The binder covered a helix on a bacterial DUF4288 domain-containing protein, along with the loop that follows it and parts of the neighbouring strands. All structures and outcomes described here came from computation, and none was checked at the bench.

Target: MQQNFYIAVLLYESAADAQDYQPLYEECFILVKAATREEAEKQAIAYAGQPYSYTNEYGEKITWSLKRIVDINKVLDDQLNGVSELYARHFRNYAAYRLFEPHLDGSL

Starting antibody Fv: VH: EVQLVESGGGLVQPGGSLRLSCATSGFTISENFMSWVRQAPGKGLVWIGEVIPNDNRTNYTPSLKDQFTISRDNAKNTLYLQMNSLRAEDTAVYYCTRALGGKRGPGSTFFDYWGQGTLVTVSS VL: DIQMTQSPSSLSASVGDRVTITCRASQDINSFLNWYQQKPGKAPKLLIYYASKLESGVPSRFSGSGSGTDFTFTISSLQPEDIATYYCQQWFSLPTTFGQGTKLEIK

The predicted pose of the binder on its target:
Amino acid sequence: MQQNFYIAVLLYESAADAQDYQPLYEECFILVKAATREEAEKQAIAYAGQPYSYTNEYGEKITWSLKRIVDINKVLDDQLNGVSELYARHFRNYAAYRLFEPHLDGSL
Amino acid sequence: EVQLVESGGGLVQPGGSLRLSCATSGFTISENFMSWVRQAPGKGLVWIGEVIPNDNRTNYTPSLKDQFTISRDNAKNTLYLQMNSLRAEDTAVYYCTRALGGKRGPGSTFFDYWGQGTLVTVSS
Amino acid sequence: DIQMTQSPSSLSASVGDRVTITCRASQDINSFLNWYQQKPGKAPKLLIYYASKLESGVPSRFSGSGSGTDFTFTISSLQPEDIATYYCQQWFSLPTTFGQGTKLEIK
Repeated sequence: MQQNFYIAVLLYESAADAQDYQPLYEECFILVKAATREEAEKQAIAYAGQPYSYTNEYGEKITWSLKRIVDINKVLDDQLNGVSELYARHFRNYAAYRLFEPHLDGSL
Repeated sequence: EVQLVESGGGLVQPGGSLRLSCATSGFTISENFMSWVRQAPGKGLVWIGEVIPNDNRTNYTPSLKDQFTISRDNAKNTLYLQMNSLRAEDTAVYYCTRALGGKRGPGSTFFDYWGQGTLVTVSS
Repeated sequence: DIQMTQSPSSLSASVGDRVTITCRASQDINSFLNWYQQKPGKAPKLLIYYASKLESGVPSRFSGSGSGTDFTFTISSLQPEDIATYYCQQWFSLPTTFGQGTKLEIK
């Protein structure tokens, strides 16, 4: 079966057993080789894996888990040589984007 | 094509020991979570434990931890289950199974390939 | 350990019937739940993962839904080959645990 490349966009969320904990979020872009979008999604969910816990420097138990598969998009190139576009999306609200993006002096 | 074949089952007396093997082909055993799951006659499925991808560390159902040891020989593409101090309640079909897993979470997610099982009978 | 309770323990249905099986977790497991089919004398087979995603090659008459603590598995139109025992499995935390099973028979 022919293999394709996909980009899966995973959103992780942290939680803690401490009061007043504010969740931290992580957006992760992964490259998946799969025959179909459905198989890429299966691999992405497996990669996100079981919720993971550790104890931070304050003695709090922190748990990270998959909150959502935000997107899965097929990469047009069937081989990745030199410059390859992996992921793109459109939006209209630049003001919201600027406030979100730390590299544009935003803050989440 | 992915295959898992269990062997080594049989009749064993209470208090005895037995080692099960799971021969695998069609995938790289070291890159996957490998698990043992058992099923007593007419009963449900019980996860025994797993070995972690690219690692020799293992996780077990806590009540079974002292009785069972899971290991893997990557050169032979073979998973093992060492069973000790066997009792009649350990009589079951023992399945070898594979799960995909991620770099963050410990433990198996969903078992997409299973062997056909090997029967262990613990009886005097 | 997270306990998984299936209902009913057994049921009989006619070919063509809609069949519903439920699975309840002892705590919130989000969507970290799978469904397996085990035909008599055979190993279990993965049907549904992550509560609702259909495994490749599994007929569309099978479906899953739910999140949190209450999950549902449905066969939209029962076929003779669907005689089996069905198991749910949580993978939210170790040890991963299964429901006790639901045995499905034809009337």

Numbering runs sequentially along each chain, not by an antibody scheme. Binder residues are marked VH or VL, and unmarked residues belong to the target.

The heavy chain's third loop, CDR-H3, shared the helix with the light chain, covering Lys42, Ile45 and Ala46. Each candidate was compared with the parent, meaning the best design up to that point.

## Candidate 1: VH 100 and VL 49

Changing VH leucine 100 to phenylalanine and VL tyrosine 49 to arginine appeared to compromise predicted binding severely. Both original side chains rested against Lys42, so arginine may have introduced charge repulsion. No reliable complex emerged to check that.

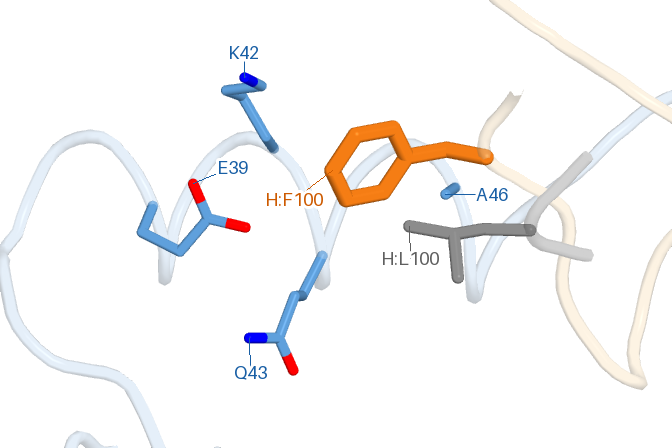
VH leucine 100 to phenylalanine, with the old side chain gray, the new one orange, and target Glu39, Lys42, Gln43 and Ala46 blue. Dashes in these pictures mark polar contacts in a single prediction; some don't hold up in repeat predictions, and the text doesn't count them.

## Candidate 2: VH 104 and VL 55

The variant with VH arginine 104 to tyrosine and VL glutamate 55 to arginine was predicted to bind far less strongly than the parent. The original residues formed salt bridges with Glu26 and Lys42, respectively. Removing one charge and reversing the other probably broke both, though the variant could not be placed with confidence.

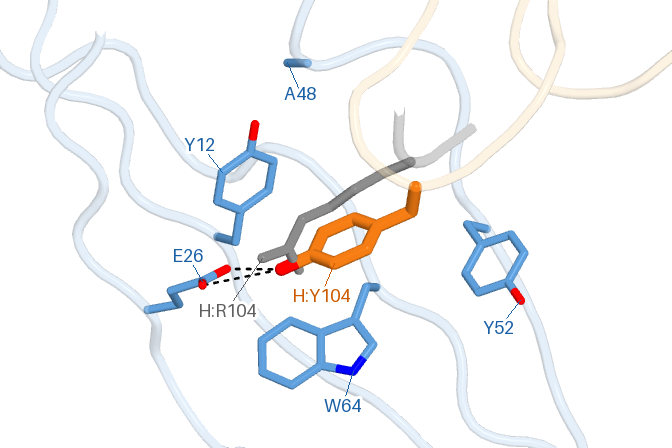
VH arginine 104 to tyrosine, near Tyr12, Glu26 and Tyr52.

## Candidate 3: VH 105 and VL 32

Carrying VH glycine 105 to threonine and VL phenylalanine 32 to tyrosine, the modelled complex appeared more stable than the parent. Where glycine had made little contact, VH Thr105 met Gln50 and hydrogen-bonded to the Pro51 backbone. VL Tyr32 kept the ring contact with Pro51, added Gln50 and hydrogen-bonded to the Leu66 backbone. Either new hydroxyl could have helped, and both substitutions were carried forward.

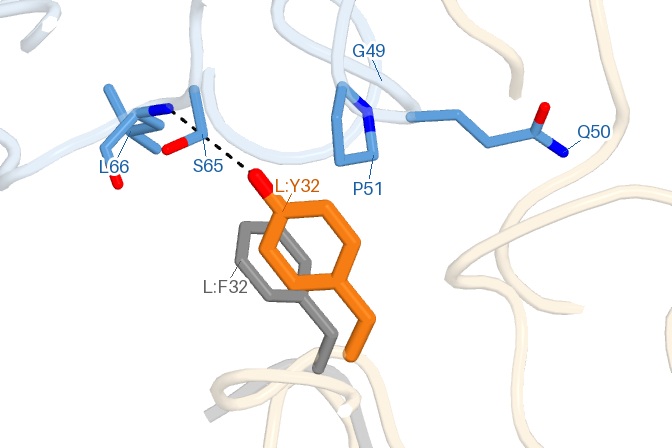
VL phenylalanine 32 to tyrosine, beside Gln50, Pro51 and Leu66.

## Candidate 4: VL 91 and VL 94

The binder was modified through VL tryptophan 91 to tyrosine and VL leucine 94 to asparagine, and its predicted affinity held steady. The smaller ring largely let go of Ile45 and Gly49, while asparagine replaced packing against Gln50 with a hydrogen bond. These effects may have cancelled, and the parent was retained.

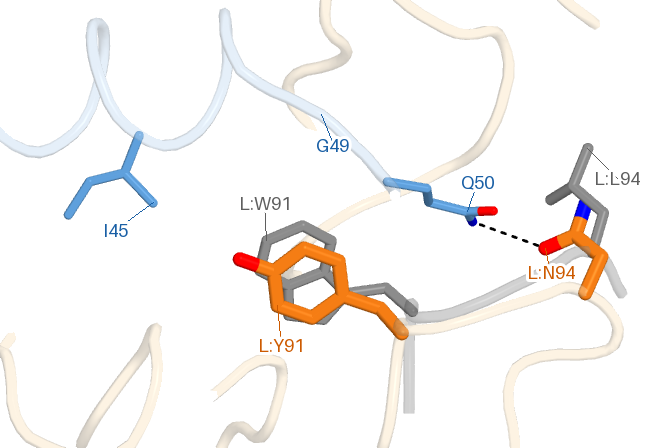
VL tryptophan 91 to tyrosine and VL leucine 94 to asparagine, with Ile45, Gly49 and Gln50.

## Candidate 5: VH 100 and VL 50

The outcome of VH leucine 100 to glycine with VL tyrosine 50 to leucine was a loss of predicted binding. VH Leu100 had covered Lys42, Gln43 and Ala46, whereas glycine only grazed Ala46. VL Leu50 still reached Ile45, making the missing heavy-chain side chain the likelier cause.

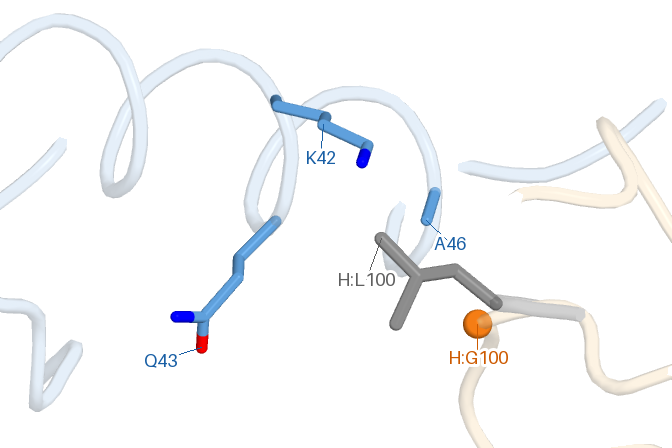
VH leucine 100 to glycine, facing Lys42, Gln43 and Ala46.

## Candidate 6: VL 49 and VL 50

When it came to VL tyrosine 49 to leucine and VL tyrosine 50 to valine, computed binding got much worse. VL Tyr49, a framework residue, had lain across Lys42 and Ile45, but leucine merely brushed Ile45. Valine kept its Ile45 contact, yet two smaller side chains probably covered the helix less well than two rings.

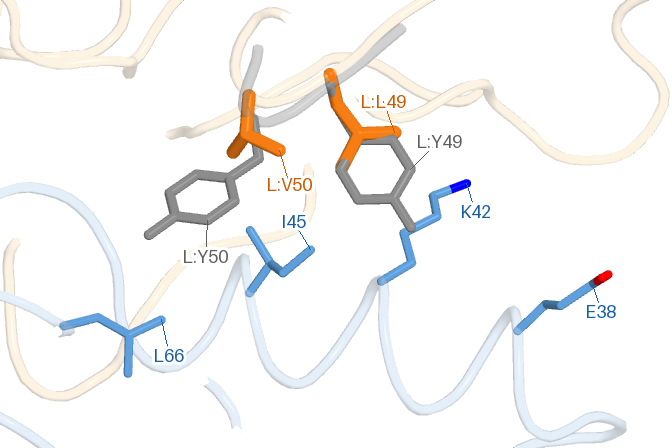
VL tyrosine 49 to leucine and VL tyrosine 50 to valine, near Lys42 and Ile45.

## Candidate 7: VH 110 and VL 94

Changing VH phenylalanine 110 to asparagine and VL leucine 94 to asparagine appeared to weaken predicted binding sharply. The ring had spanned Lys42, Ile45 and Ala46, while VH Asn110 hardly reached Lys42. VL Asn94 had featured in the neutral candidate 4, so suspicion fell on the lost hydrophobic ring.

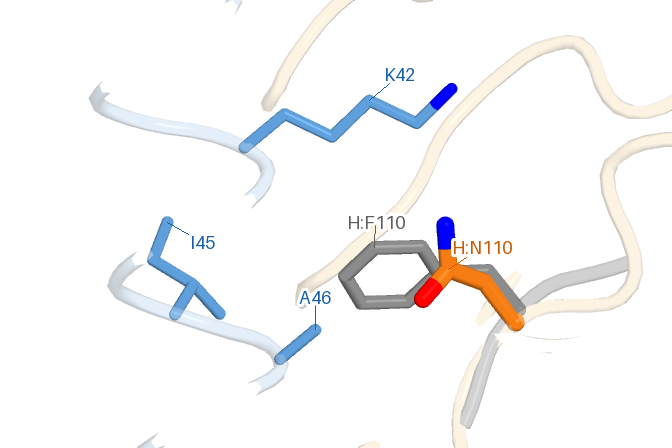
VH phenylalanine 110 to asparagine, with Lys42, Ile45 and Ala46.

## Candidate 8: VH 107 and VH 109

In the model, the variant with VH glycine 107 to threonine and VH threonine 109 to valine seemed to bind more strongly than the parent. Both positions had been only marginally in contact. Now VH Thr107 sat against Gln50 and VH Val109 against Ala46, whose methyl group plausibly suited a nonpolar neighbour. Neither substitution was tried alone, and both joined the parent.

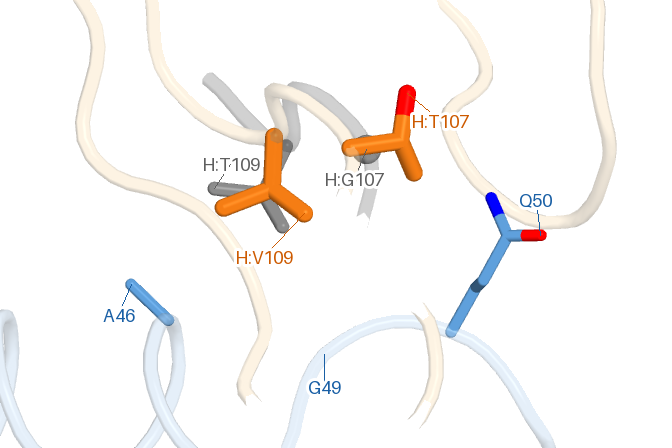
VH glycine 107 to threonine and VH threonine 109 to valine, beside Ala46, Gly49 and Gln50.

## Candidate 9: VH 110 and VL 49

Carrying VH phenylalanine 110 to tyrosine and VL tyrosine 49 to leucine, the predicted complex appeared far less stable than the parent. VH Tyr110 lost most of the ring's helix contact, perhaps because its hydroxyl fitted poorly in a nonpolar spot. VL Leu49 did contact Lys42 and Ile45 this time, but could still have contributed to the drop.

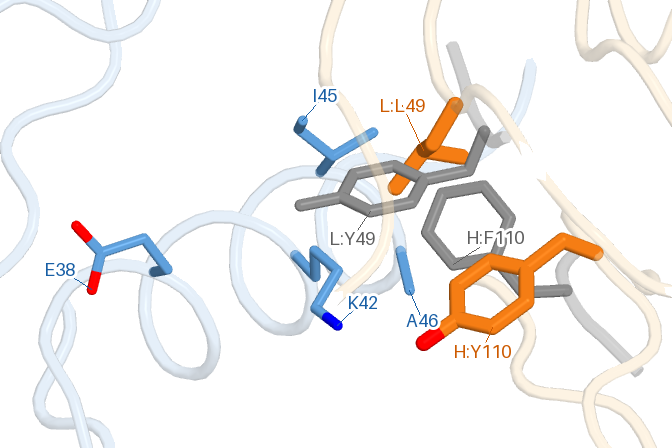
VH phenylalanine 110 to tyrosine and VL tyrosine 49 to leucine, near Lys42, Ile45 and Ala46.

## Candidate 10: VH 109 and VL 50

With VH valine 109 to proline and VL tyrosine 50 to phenylalanine, expected affinity fell steeply. The contacts did not explain so large a drop: proline kept Ala46, and phenylalanine kept Ile45 while adding Leu66. Proline may have strained CDR-H3, where VH Arg104 lost contact with Tyr52.

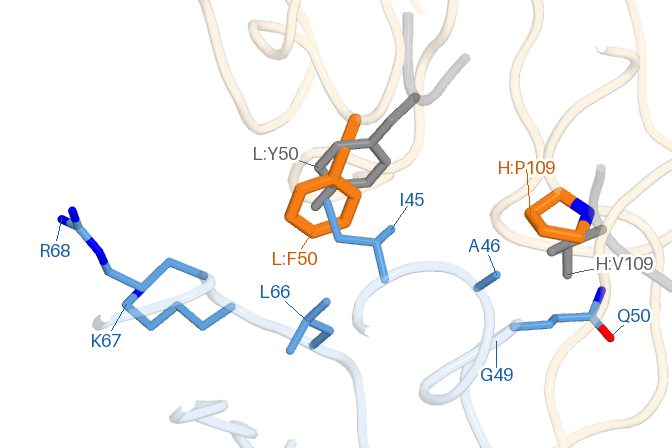
VH valine 109 to proline and VL tyrosine 50 to phenylalanine, with Ile45, Ala46 and Leu66.

## Candidate 11: VH 102 and VL 49

The outcome of VH glycine 102 to isoleucine with VL tyrosine 49 to aspartate was a large predicted loss of binding. VH Gly102 had made a backbone hydrogen bond with Ala46, a close approach that isoleucine might obstruct. Aspartate also removed the ring beside Lys42. Without a dependable structure, the cause stayed open.

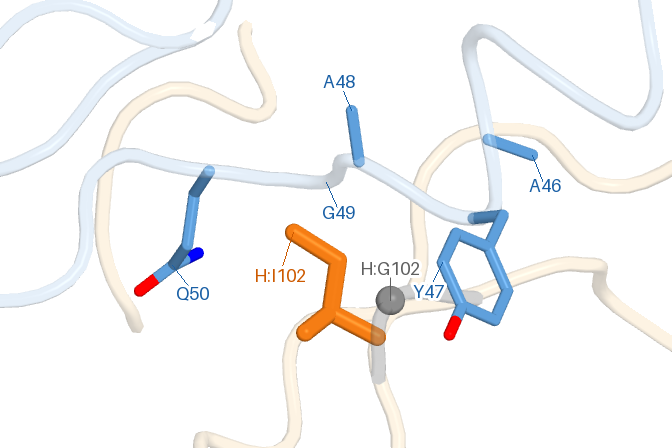
VH glycine 102 to isoleucine, overlaid on the parent's pose near Ala46 and Tyr47.

## Candidate 12: VH 101 and VH 102

As for VH glycine 101 to tryptophan and VH glycine 102 to leucine, modelled binding got far worse. The glycines had run past Ala46 and Tyr47 at the end of the helix. No trustworthy arrangement was found, but bulky side chains plausibly crowded this stretch or disfavoured its backbone shape.

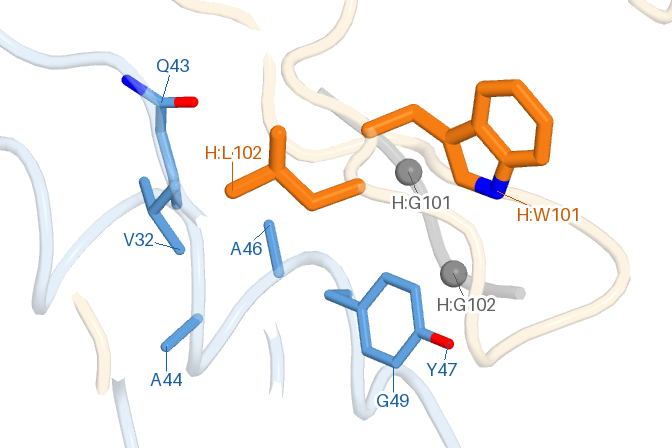
VH glycine 101 to tryptophan and VH glycine 102 to leucine, overlaid on the parent's pose near Gln43, Ala46 and Tyr47.

## Candidate 13: VH 100 and VL 93

Changing VH leucine 100 to phenylalanine and VL serine 93 to aspartate appeared to compromise predicted binding. Phenylalanine met the same helix residues as leucine, and VL 93 stayed at the fringe of Gln50. However, VH Asp112 lost its salbridge partner Lys42, possibly because the larger ring disturbed the lysine.

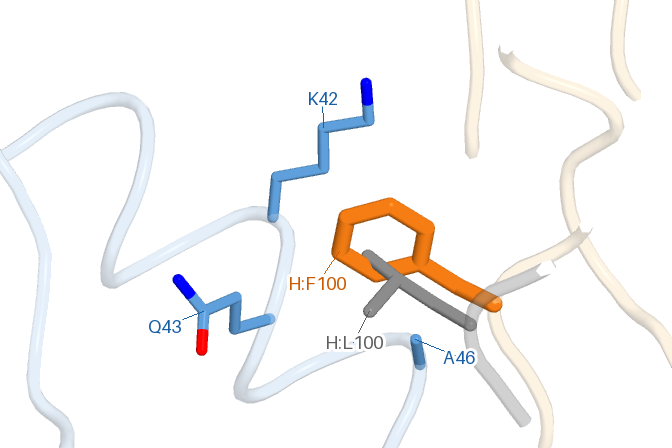
VH leucine 100 to phenylalanine, against Lys42, Gln43 and Ala46.

## Candidate 14: VL 49 and VL 92

The variant with VL tyrosine 49 to arginine and VL phenylalanine 92 to tyrosine was computed to bind much less strongly than the parent. The original rings had contacted Lys42 and Pro51, respectively, and the new placement was too uncertain to read. Candidate 1 shared the arginine and the outcome, suggesting that positive charge beside Lys42 was unwelcome.

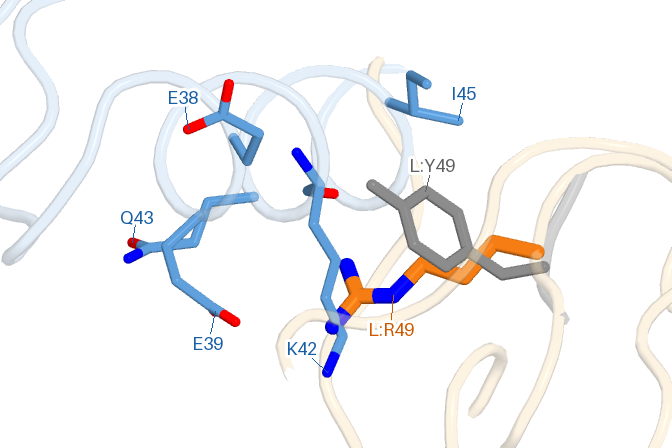
VL tyrosine 49 to arginine, overlaid on the parent's pose near Glu38, Lys42 and Ile45.

## Candidate 15: VH 110 and VL 94

Carrying VH phenylalanine 110 to glutamine and VL leucine 94 to isoleucine, the modelled complex appeared less stable than the parent. Glutamine held on to Lys42 but gave up Ile45 and Ala46, while VL 94 remained peripheral. Lost nonpolar contact with the helix was again the likely cost.

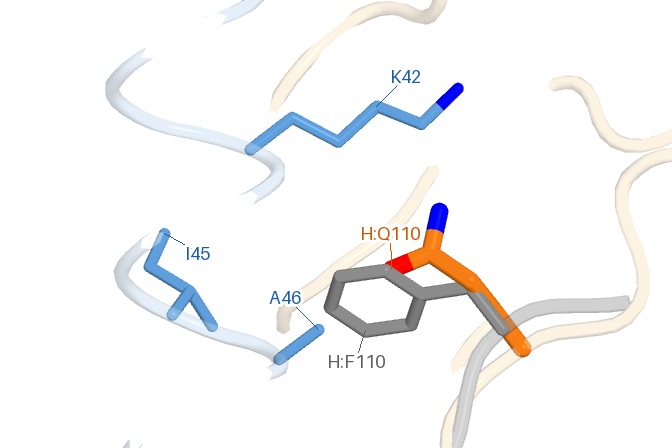
VH phenylalanine 110 to glutamine, beside Lys42, Ile45 and Ala46.

## What the target wanted

The best design was candidate 8, predicted to bind far better than the start. It carried VH Thr105, VH Thr107, VH Val109 and VL Tyr32.

Final sequence: VH: EVQLVESGGGLVQPGGSLRLSCATSGFTISENFMSWVRQAPGKGLVWIGEVIPNDNRTNYTPSLKDQFTISRDNAKNTLYLQMNSLRAEDTAVYYCTRALGGKRTPTSVFFDYWGQGTLVTVSS VL: DIQMTQSPSSLSASVGDRVTITCRASQDINSYLNWYQQKPGKAPKLLIYYASKLESGVPSRFSGSGSGTDFTFTISSLQPEDIATYYCQQWFSLPTTFGQGTKLEIK

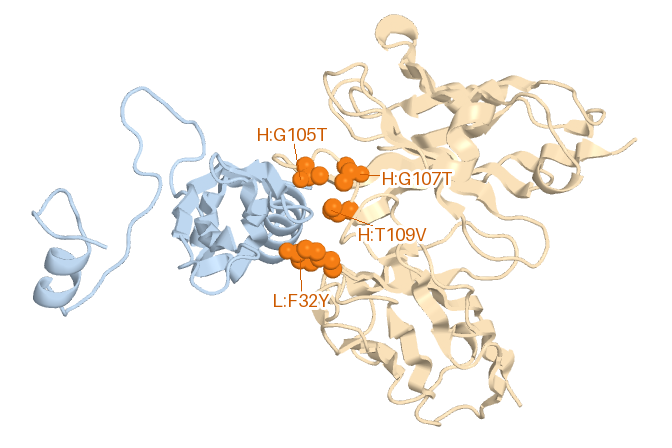
The whole final complex, with the target pale blue, the binder pale orange and the side chains that differ from the start as orange spheres.

The predictions favoured nonpolar and aromatic cover over Lys42, Ile45 and Ala46, supplied by VH Leu100, VH Phe110, VL Tyr49 and VL Tyr50. Complementary charges accompanied it: VH Asp112 and VL Glu55 paired with Lys42, VL Lys53 with Glu41, and VH Arg104 with Glu26. The predicted gains came with modest changes, namely threonines at VH 105 and 107 and tyrosine at VL 32 around Gln50 and Pro51, plus valine at VH 109 against Ala46.

Because the substitutions came in pairs, individual warnings remain inferences. With that caveat, the predictions argued against bulk at VH 101 and 102, proline at VH 109, a more polar residue at VH 110, and glycine or phenylalanine at VH 100. They also disfavoured replacing VL Tyr49, breaking the salt bridges, or putting positive charge next to Lys42.